# Designing a nanobody against a thioredoxin domain-containing protein

The target is a thioredoxin domain-containing protein: MQVHLYSSSFCGACTATRAVIDQAAALVSNVDITEVNVAVHPEAAERADITATPTVVIENTAGEQVFRAEGVPTINQVLTSLALAL

The starting nanobody, numbered sequentially rather than by an antibody scheme: QVQLVETGGGLVQPGGSLRLSCAASGFTGEILAMGWARQVPGKGLEWVSYIDSDGFTFYQSSVKGRFTISRDNAKSTVYLQMNSLKPEDTAVYYCARIVLSLDSLGRLRLGKYWGQGTQVTVSS

The two are predicted to dock like this:
């Protein structure tokens, strides 16, 4: 399963989001976490229609999106999404 | 013992509507989400919709705008209102629960539980 964190530099909410993702991922195996800085990779952010940071997108191994949200997700939202992606 | 019971499947003409229900019993732990997946003939299992404990809803792009998920927490029941049904929606629909619980050693465990499935057939 894949977790994409779209982030920007000097972003406290992005730091909080990274911590939530890391905490949830510790309970689940086979989680690929990719962070994309939107200023460094603007084409990737554009292809994903990113309009705010943080944005979290979670996909299963078949590429099916099971979660997308702007802002800092709750631990339960991320855990739910990881369980759905299994 | 955990039980999930789906009802509301059946045969309907294209453009028609169905409402699926799924009642749960025997769960311990925190229910993180309730939802629906489907097994379309010739395809794998795919998520249709879920609603989490905070009320966040998710819809697969092919059903967004046509299907509506809702819940009644007092009855431990989740509903899927399916409108503007198409032949492509023909599948076995499975109710699901995502649960966070503690094992006998006090460790956190994620559980994904499935019902028996209900057939939805959209055909003229």
């Amino acid at each position: 399963m894949q977790v994409h964190l779209y982030s920007s530099s000097f972003c406290g909410a992005c730091t909080a989001t990274r911590a939530v993702i890391d905490q949830a991922a510790a309970l689940v195996s086979n989680v690929d976490i990719t962070e994309v800085n939107v200023a460094v990779h603007p084409e990737a952010a554009e292809r994903a229609d990113i309009t705010a940071t943080p944005t979290v997108v979670i996909e299963n191994t078949a590429g099916e999106q099971v979660f997308r949200a702007e802002g800092v997700p709750t631990i339960n939202q991320v855990l739910t999404s990881l369980a759905l992606a299994l | 013992q955990v039980q999930l019971v789906e009802t509301g499947g059946g045969l309907v003409q294209p453009g028609g509507s169905l409402r699926l229900s799924c009642a749960a019993s025997g769960f311990t732990g925190e229910i993180l989400a309730m939802g629906w997946a489907r097994q379309v003939p010739g395809k794998g299992l795919e998520w249709v919709s879920y609603i989490d404990s905070d009320g966040f809803t998710f819809y697969q792009s092919s059903v967004k705008g046509r299907f509506t998920i809702s819940r009644d927490n007092a009855k431990s029941t989740v509903y899927l209102q399916m409108n503007s049904l198409k032949p492509e929606d023909t599948a076995v629909y499975y109710c699901a629960r995502i649960v966070l619980s503690l094992d006998s050693l006090g460790r956190l465990r994620l559980g994904k539980y499935w019902g028996q499935g209900t057939q939805v057939t959209v055909s003229s």

The structures and binding outcomes here are computer predictions, a model's reading of the interface rather than measurements.

1. Y50I and F56T, both in the binder's CDR2, are together expected to hurt binding. In the starting design, which is the baseline, Y50 hydrogen-bonds to the backbone of target V66 and rests against target T80 and L84, while F56 lies on target F67. The mutant cannot be placed reliably on the target, perhaps because two small branched side chains cannot cover what the rings do.

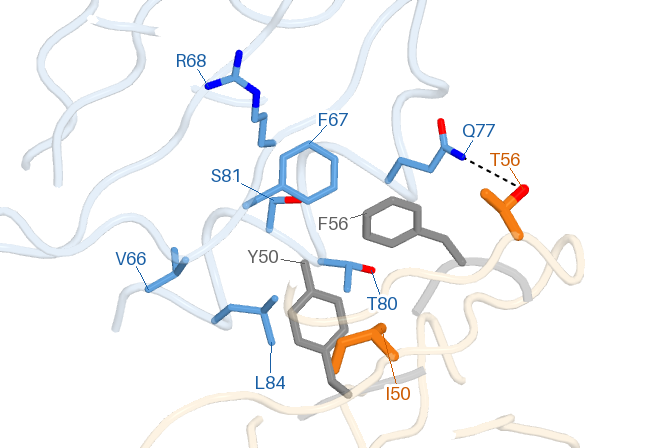
Y50I and F56T near target V66, F67, T80 and L84, with old side chains in gray, new ones in orange and target residues in blue. Dashes in these pictures mark polar contacts in a single prediction; some don't hold up in repeat predictions, and the text doesn't count them.

2. Pairing F56Q with L100R in CDR3 is also predicted to hurt. Glutamine replaces the ring that meets target F67, and arginine puts a charge where leucine grazes target L79. Either could be a poor match for these nonpolar partners, but the mutant's position is too uncertain to tell.

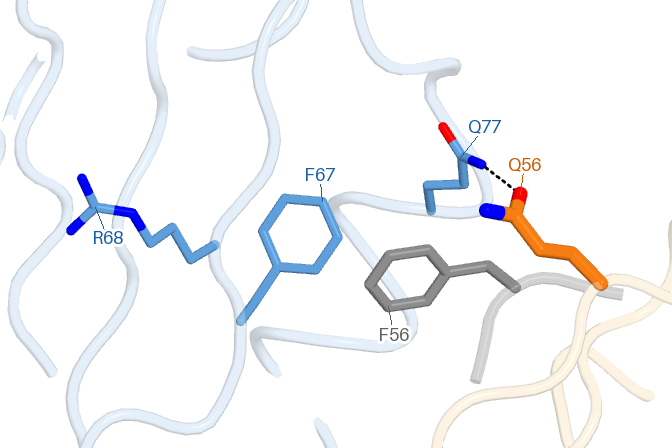
F56Q beside target F67, R68 and Q77.

3. The CDR3 substitutions L100V and K112F are expected to hurt. Baseline L100 only brushes target L79, while K112 hydrogen-bonds to the backbone of target A83 and L86. A phenylalanine side chain cannot donate such bonds, though with two changes and no dependable model of the complex, the cause stays open.

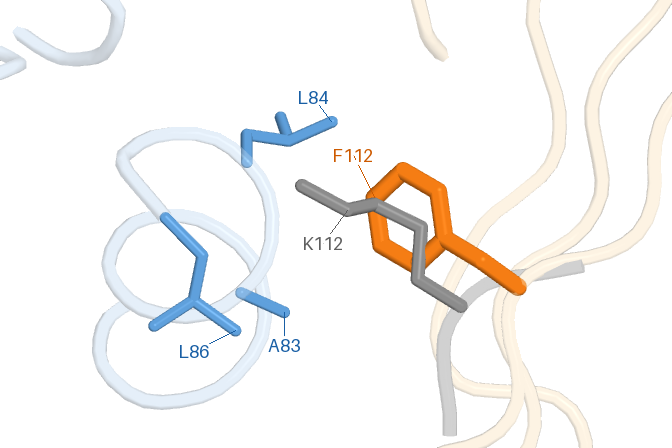
K112F with target A83, L84 and L86.

4. F58N with L110H is predicted to hurt badly. In the baseline, F58 of CDR2 lies across target Q65 and V66, and L110 of CDR3 leans on target L79. Both replacements are more polar and plausibly give up hydrophobic packing. No clear binding arrangement emerges.

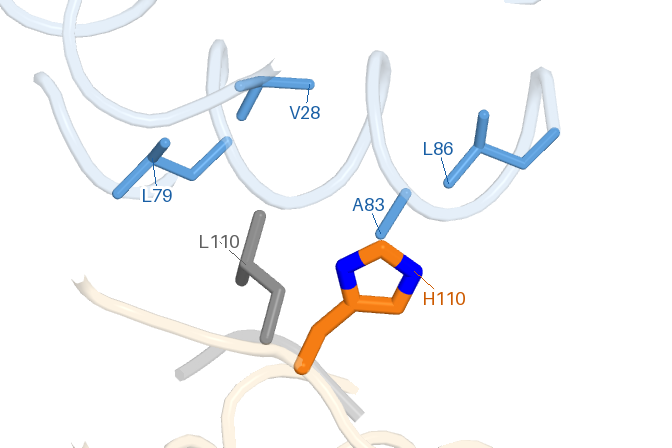
L110H among target V28, L79, A83 and L86.

5. Combining F56M and L108Y is expected to hurt a great deal. Flexible methionine replaces the ring on target F67, and bulky tyrosine replaces the CDR3 leucine on target L27. Both can still make nonpolar contacts, so shape may be the problem, but the mutant's own contacts cannot be trusted.

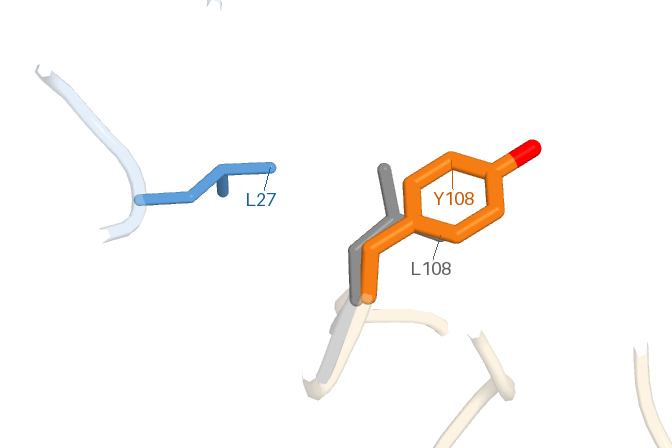
L108Y near target L27, with the mutant laid onto the baseline's pose.

6. L32Y in CDR1 and L102I in CDR3 are expected to help greatly, and this mutant becomes the baseline. Their own contacts are modest: L32 sits against target N76, whereas Y32 only skims target T80, and I102 brushes target L27 where L102 has no lasting partner. Elsewhere, binder I31 takes over at target N76 and F56 gains target A69 and Q77, while Y50 loses its packing on target T80 and L110 on target L79. The benefit may come from this wider resettling, and neither substitution can be credited alone.

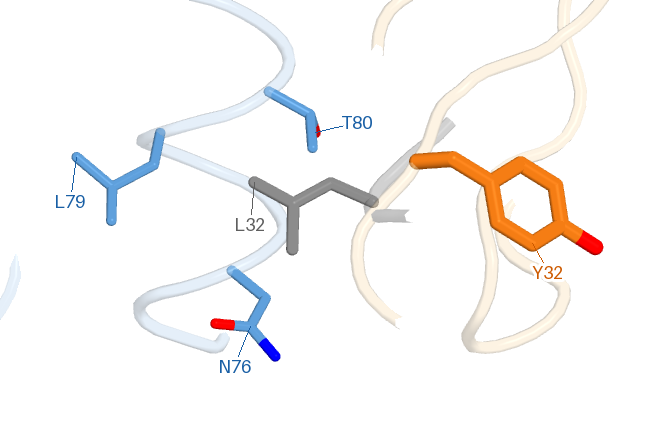
L32Y alongside target N76, L79 and T80.

7. Adding I98L and L100F in CDR3 is predicted to hurt. Position 98 keeps its contact with target L84. L100 now rests on target L79 and T80, and phenylalanine extends that patch to A83, while binder Y50 regains target T80 and hydrogen-bonds to S81. These added contacts do not explain the setback.

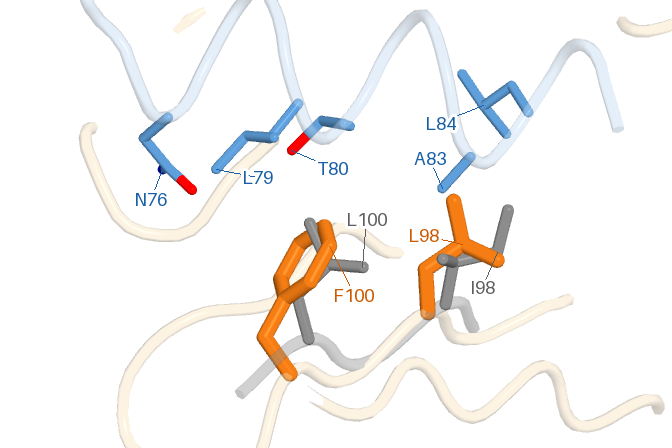
L100F and I98L with target L79, T80, A83 and L84.

8. F58S together with L108F is expected to hurt severely. Baseline F58 spans target Q65, V66 and F67, a surface that serine is probably too small to cover. Phenylalanine also adds bulk where L108 lightly touches target L27, V28 and L79. The model finds no convincing fit for the mutant.

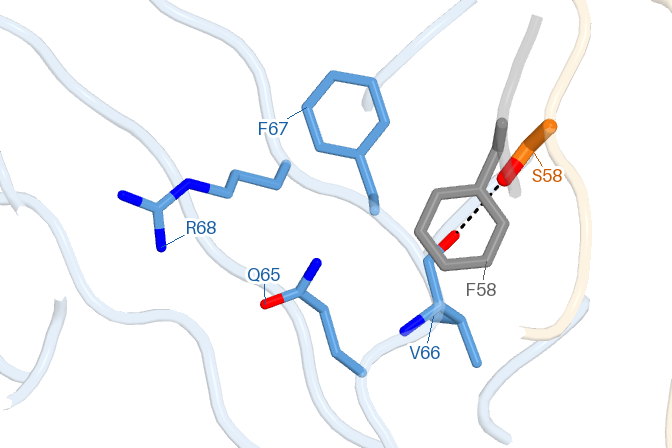
F58S beside target Q65, V66, F67 and R68.

9. D52N in CDR2 plus K112A makes little predicted difference, so neither is kept. N52 hydrogen-bonds to target T80, where D52 only grazes Q77 and T80, and binder D54 gains a hydrogen bond to target Q77. Against that, A112 loses the bonds to the backbone of target A83 and L86, and binder E46 comes near the like charge of target E64. Gains and losses may cancel.

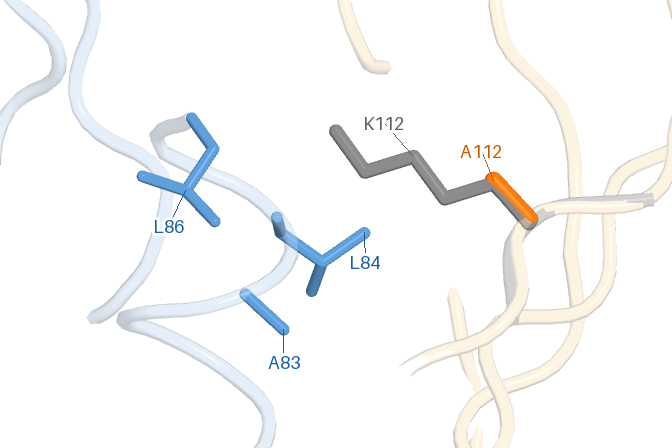
K112A near target A83, L84 and L86.

10. On its own, D52G is expected to help, and it joins the baseline. Glycine gives up aspartate's faint contacts with target Q77 and T80, while nearby binder D54 gains a hydrogen bond to Q77. That bond also appears in the mutant carrying D52N, suggesting that removing the negative charge at 52 lets D54 settle against the target helix.

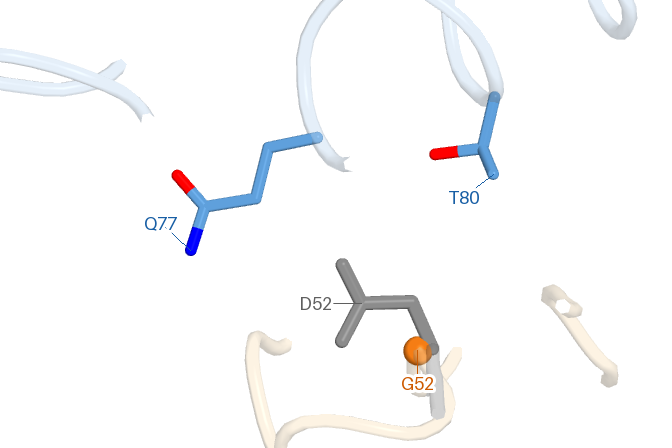
D52G with target Q77 and T80.

11. Y32L and M34I, both in CDR1, are predicted to hurt sharply. The restored leucine trades a light touch on target T80 for packing against N76 and L79, while position 34 has no steady target contact either way. Binder E30 gains a hydrogen bond to target N76, and binder A33 and Y50 meet target T80. However, I31 loses target N76, and L100 loses target L79 and T80. Tyrosine may matter for how it positions its neighbours, although M34I could contribute too.

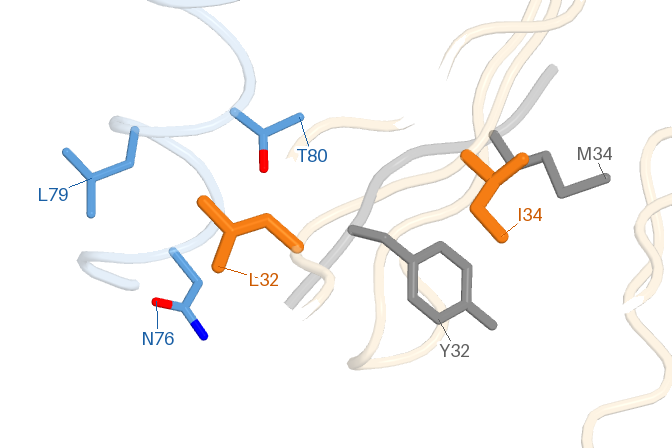
Y32L and M34I with target N76, L79 and T80.

12. The mutant carrying A33Y and F58W is expected to hurt binding considerably. A33 in CDR1 just reaches target T80, and F58 already covers target Q65, V66 and F67. Enlarging both may crowd the interface, but there is no reliable structure to confirm it.

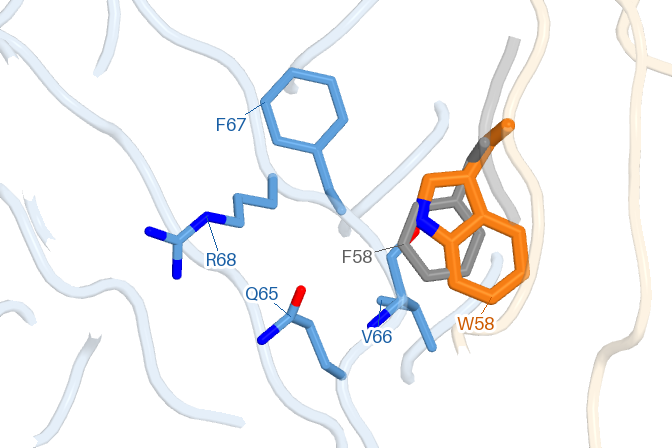
F58W alongside target Q65, V66, F67 and R68.

13. G106L, a single CDR3 substitution, is predicted to hurt badly. Glycine brushes target L27, leucine finds no stable partner, and binder L110 gains contact with target A83. These small shifts do not account for the result. Glycine allows backbone angles that leucine disfavors, so the loop's shape may depend on it.

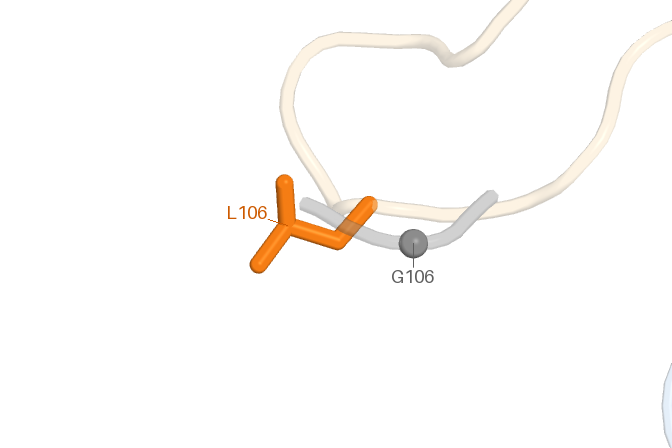
G106L, with no target residue close enough to be drawn.

14. With Y50W and I102F, expected binding is about unchanged, and the baseline stands. Tryptophan keeps tyrosine's hydrogen bond to the backbone of target V66 and its contact with L84, and adds F67. F102 skims target L27, as I102 does, along with L79, and binder L110 picks up target A83. Position 50 seems to accept either aromatic hydrogen-bond donor.

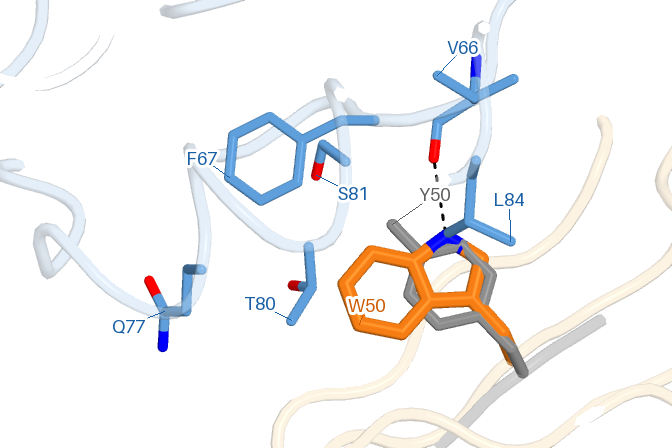
Y50W among target V66, F67, T80 and L84.

15. F58Y alone is expected to hurt. The ring stays on target V66 and F67 but exchanges packing against Q65 for a hydrogen bond to its backbone. Binder Y50 also gains a bond to target S81, and L110 meets target A83. The contacts show no obvious fault, though the new bonds may not repay the cost of taking a hydroxyl out of water.

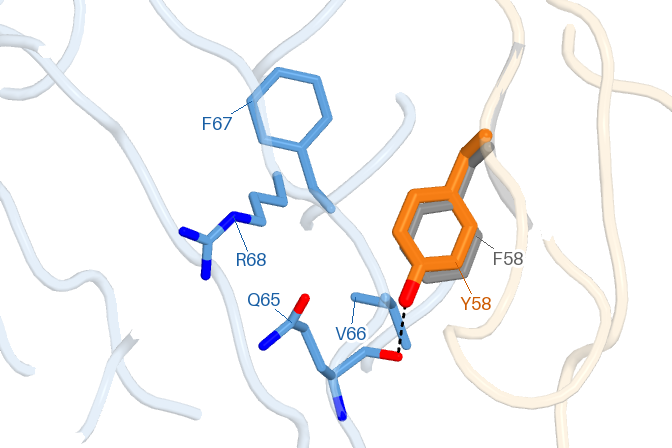
F58Y near target Q65, V66, F67 and R68.

16. Together, A33S and F58L are predicted to hurt a lot. Serine adds a polar group where alanine grazes target T80, and leucine replaces the ring on target Q65, V66 and F67. The mutant's placement is uncertain, but the result fits the idea that position 58 needs phenylalanine's flat shape as well as its hydrophobicity.

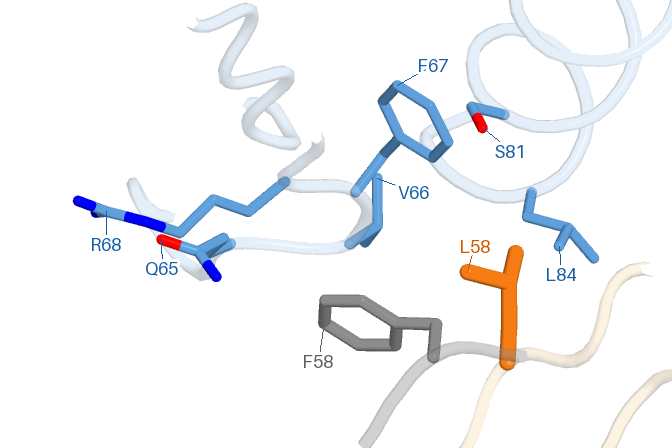
F58L with target Q65, V66, F67 and L84.

17. I31Q with F56Q is expected to hurt heavily. Baseline I31 rests on target N76, and F56 on target F67, A69 and Q77. Flexible, polar glutamines probably replace that packing poorly, and the model cannot settle on a bound arrangement.

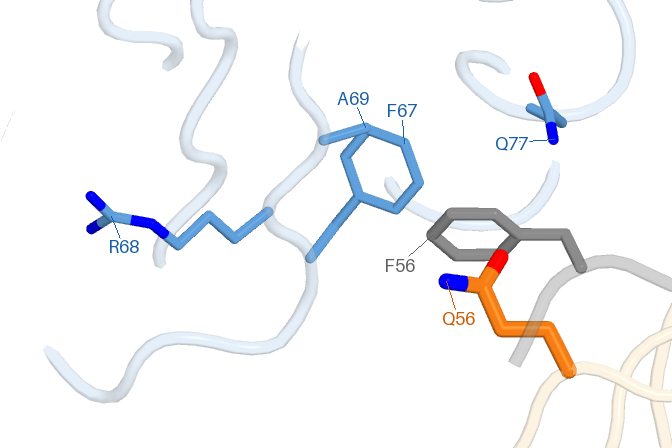
F56Q beside target F67, R68, A69 and Q77.

18. L100V and L110V are expected to help, and both are kept. V100 holds on to target T80 but lets go of L79. V110 sits against target A83, where L110 only brushes A83 and L86, and binder I98 also gains A83. Shorter side chains may let CDR3 fit the helix more snugly. L100V also appears in the unfavorable mutant 3, with another partner and baseline, so the credit belongs to the pair.

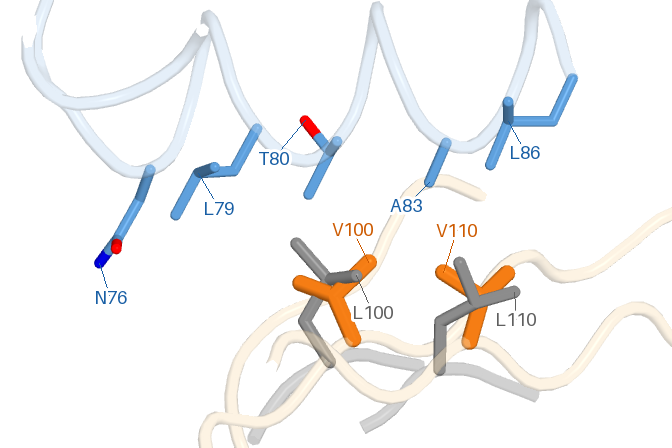
L100V and L110V with target L79, T80, A83 and L86.

The best design overall carries L32Y, D52G, L100V, L102I and L110V, and is predicted to bind far better than the start, with a confidently modelled interface: QVQLVETGGGLVQPGGSLRLSCAASGFTGEIYAMGWARQVPGKGLEWVSYIGSDGFTFYQSSVKGRFTISRDNAKSTVYLQMNSLKPEDTAVYYCARIVVSIDSLGRLRVGKYWGQGTQVTVSS

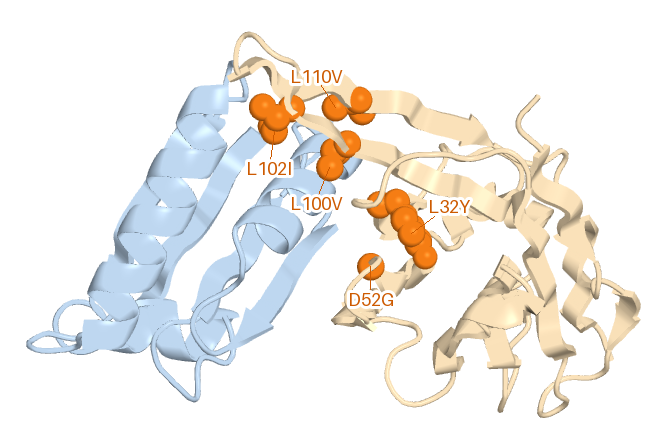
The final complex, with the target in pale blue, the binder in pale orange and side chains that differ from the start as orange spheres.

Along the target's stretch from E64 to A69, the predictions favor aromatic side chains. The binder's framework W47 makes a backbone hydrogen bond to target E64 and rests on L84. Position 50 suits a ring that can donate a hydrogen bond to the backbone of target V66. Binder F56 and F58 both meet target F67, and every mutant replacing either fares worse, although only F58Y is tested alone.

Along the target helix from N76 to L84, the predictions favor aliphatic side chains: binder I31 on target N76, L108 on L79, V100 on T80, V110 on A83, and I98 on A83 and L84. Hydrogen bonds flank this patch, from binder D54 to target Q77 and from K112 to the backbone of target A83 and L86, though losing the lysine is tolerated alongside D52N.

The predictions also favor binder Y32, G52 and G106, which hardly touch the target and may instead shape the loops. They argue against polar replacements at the packing positions, added bulk at 33, 100, 106 or 108, and judging a substitution only by the contacts it adds.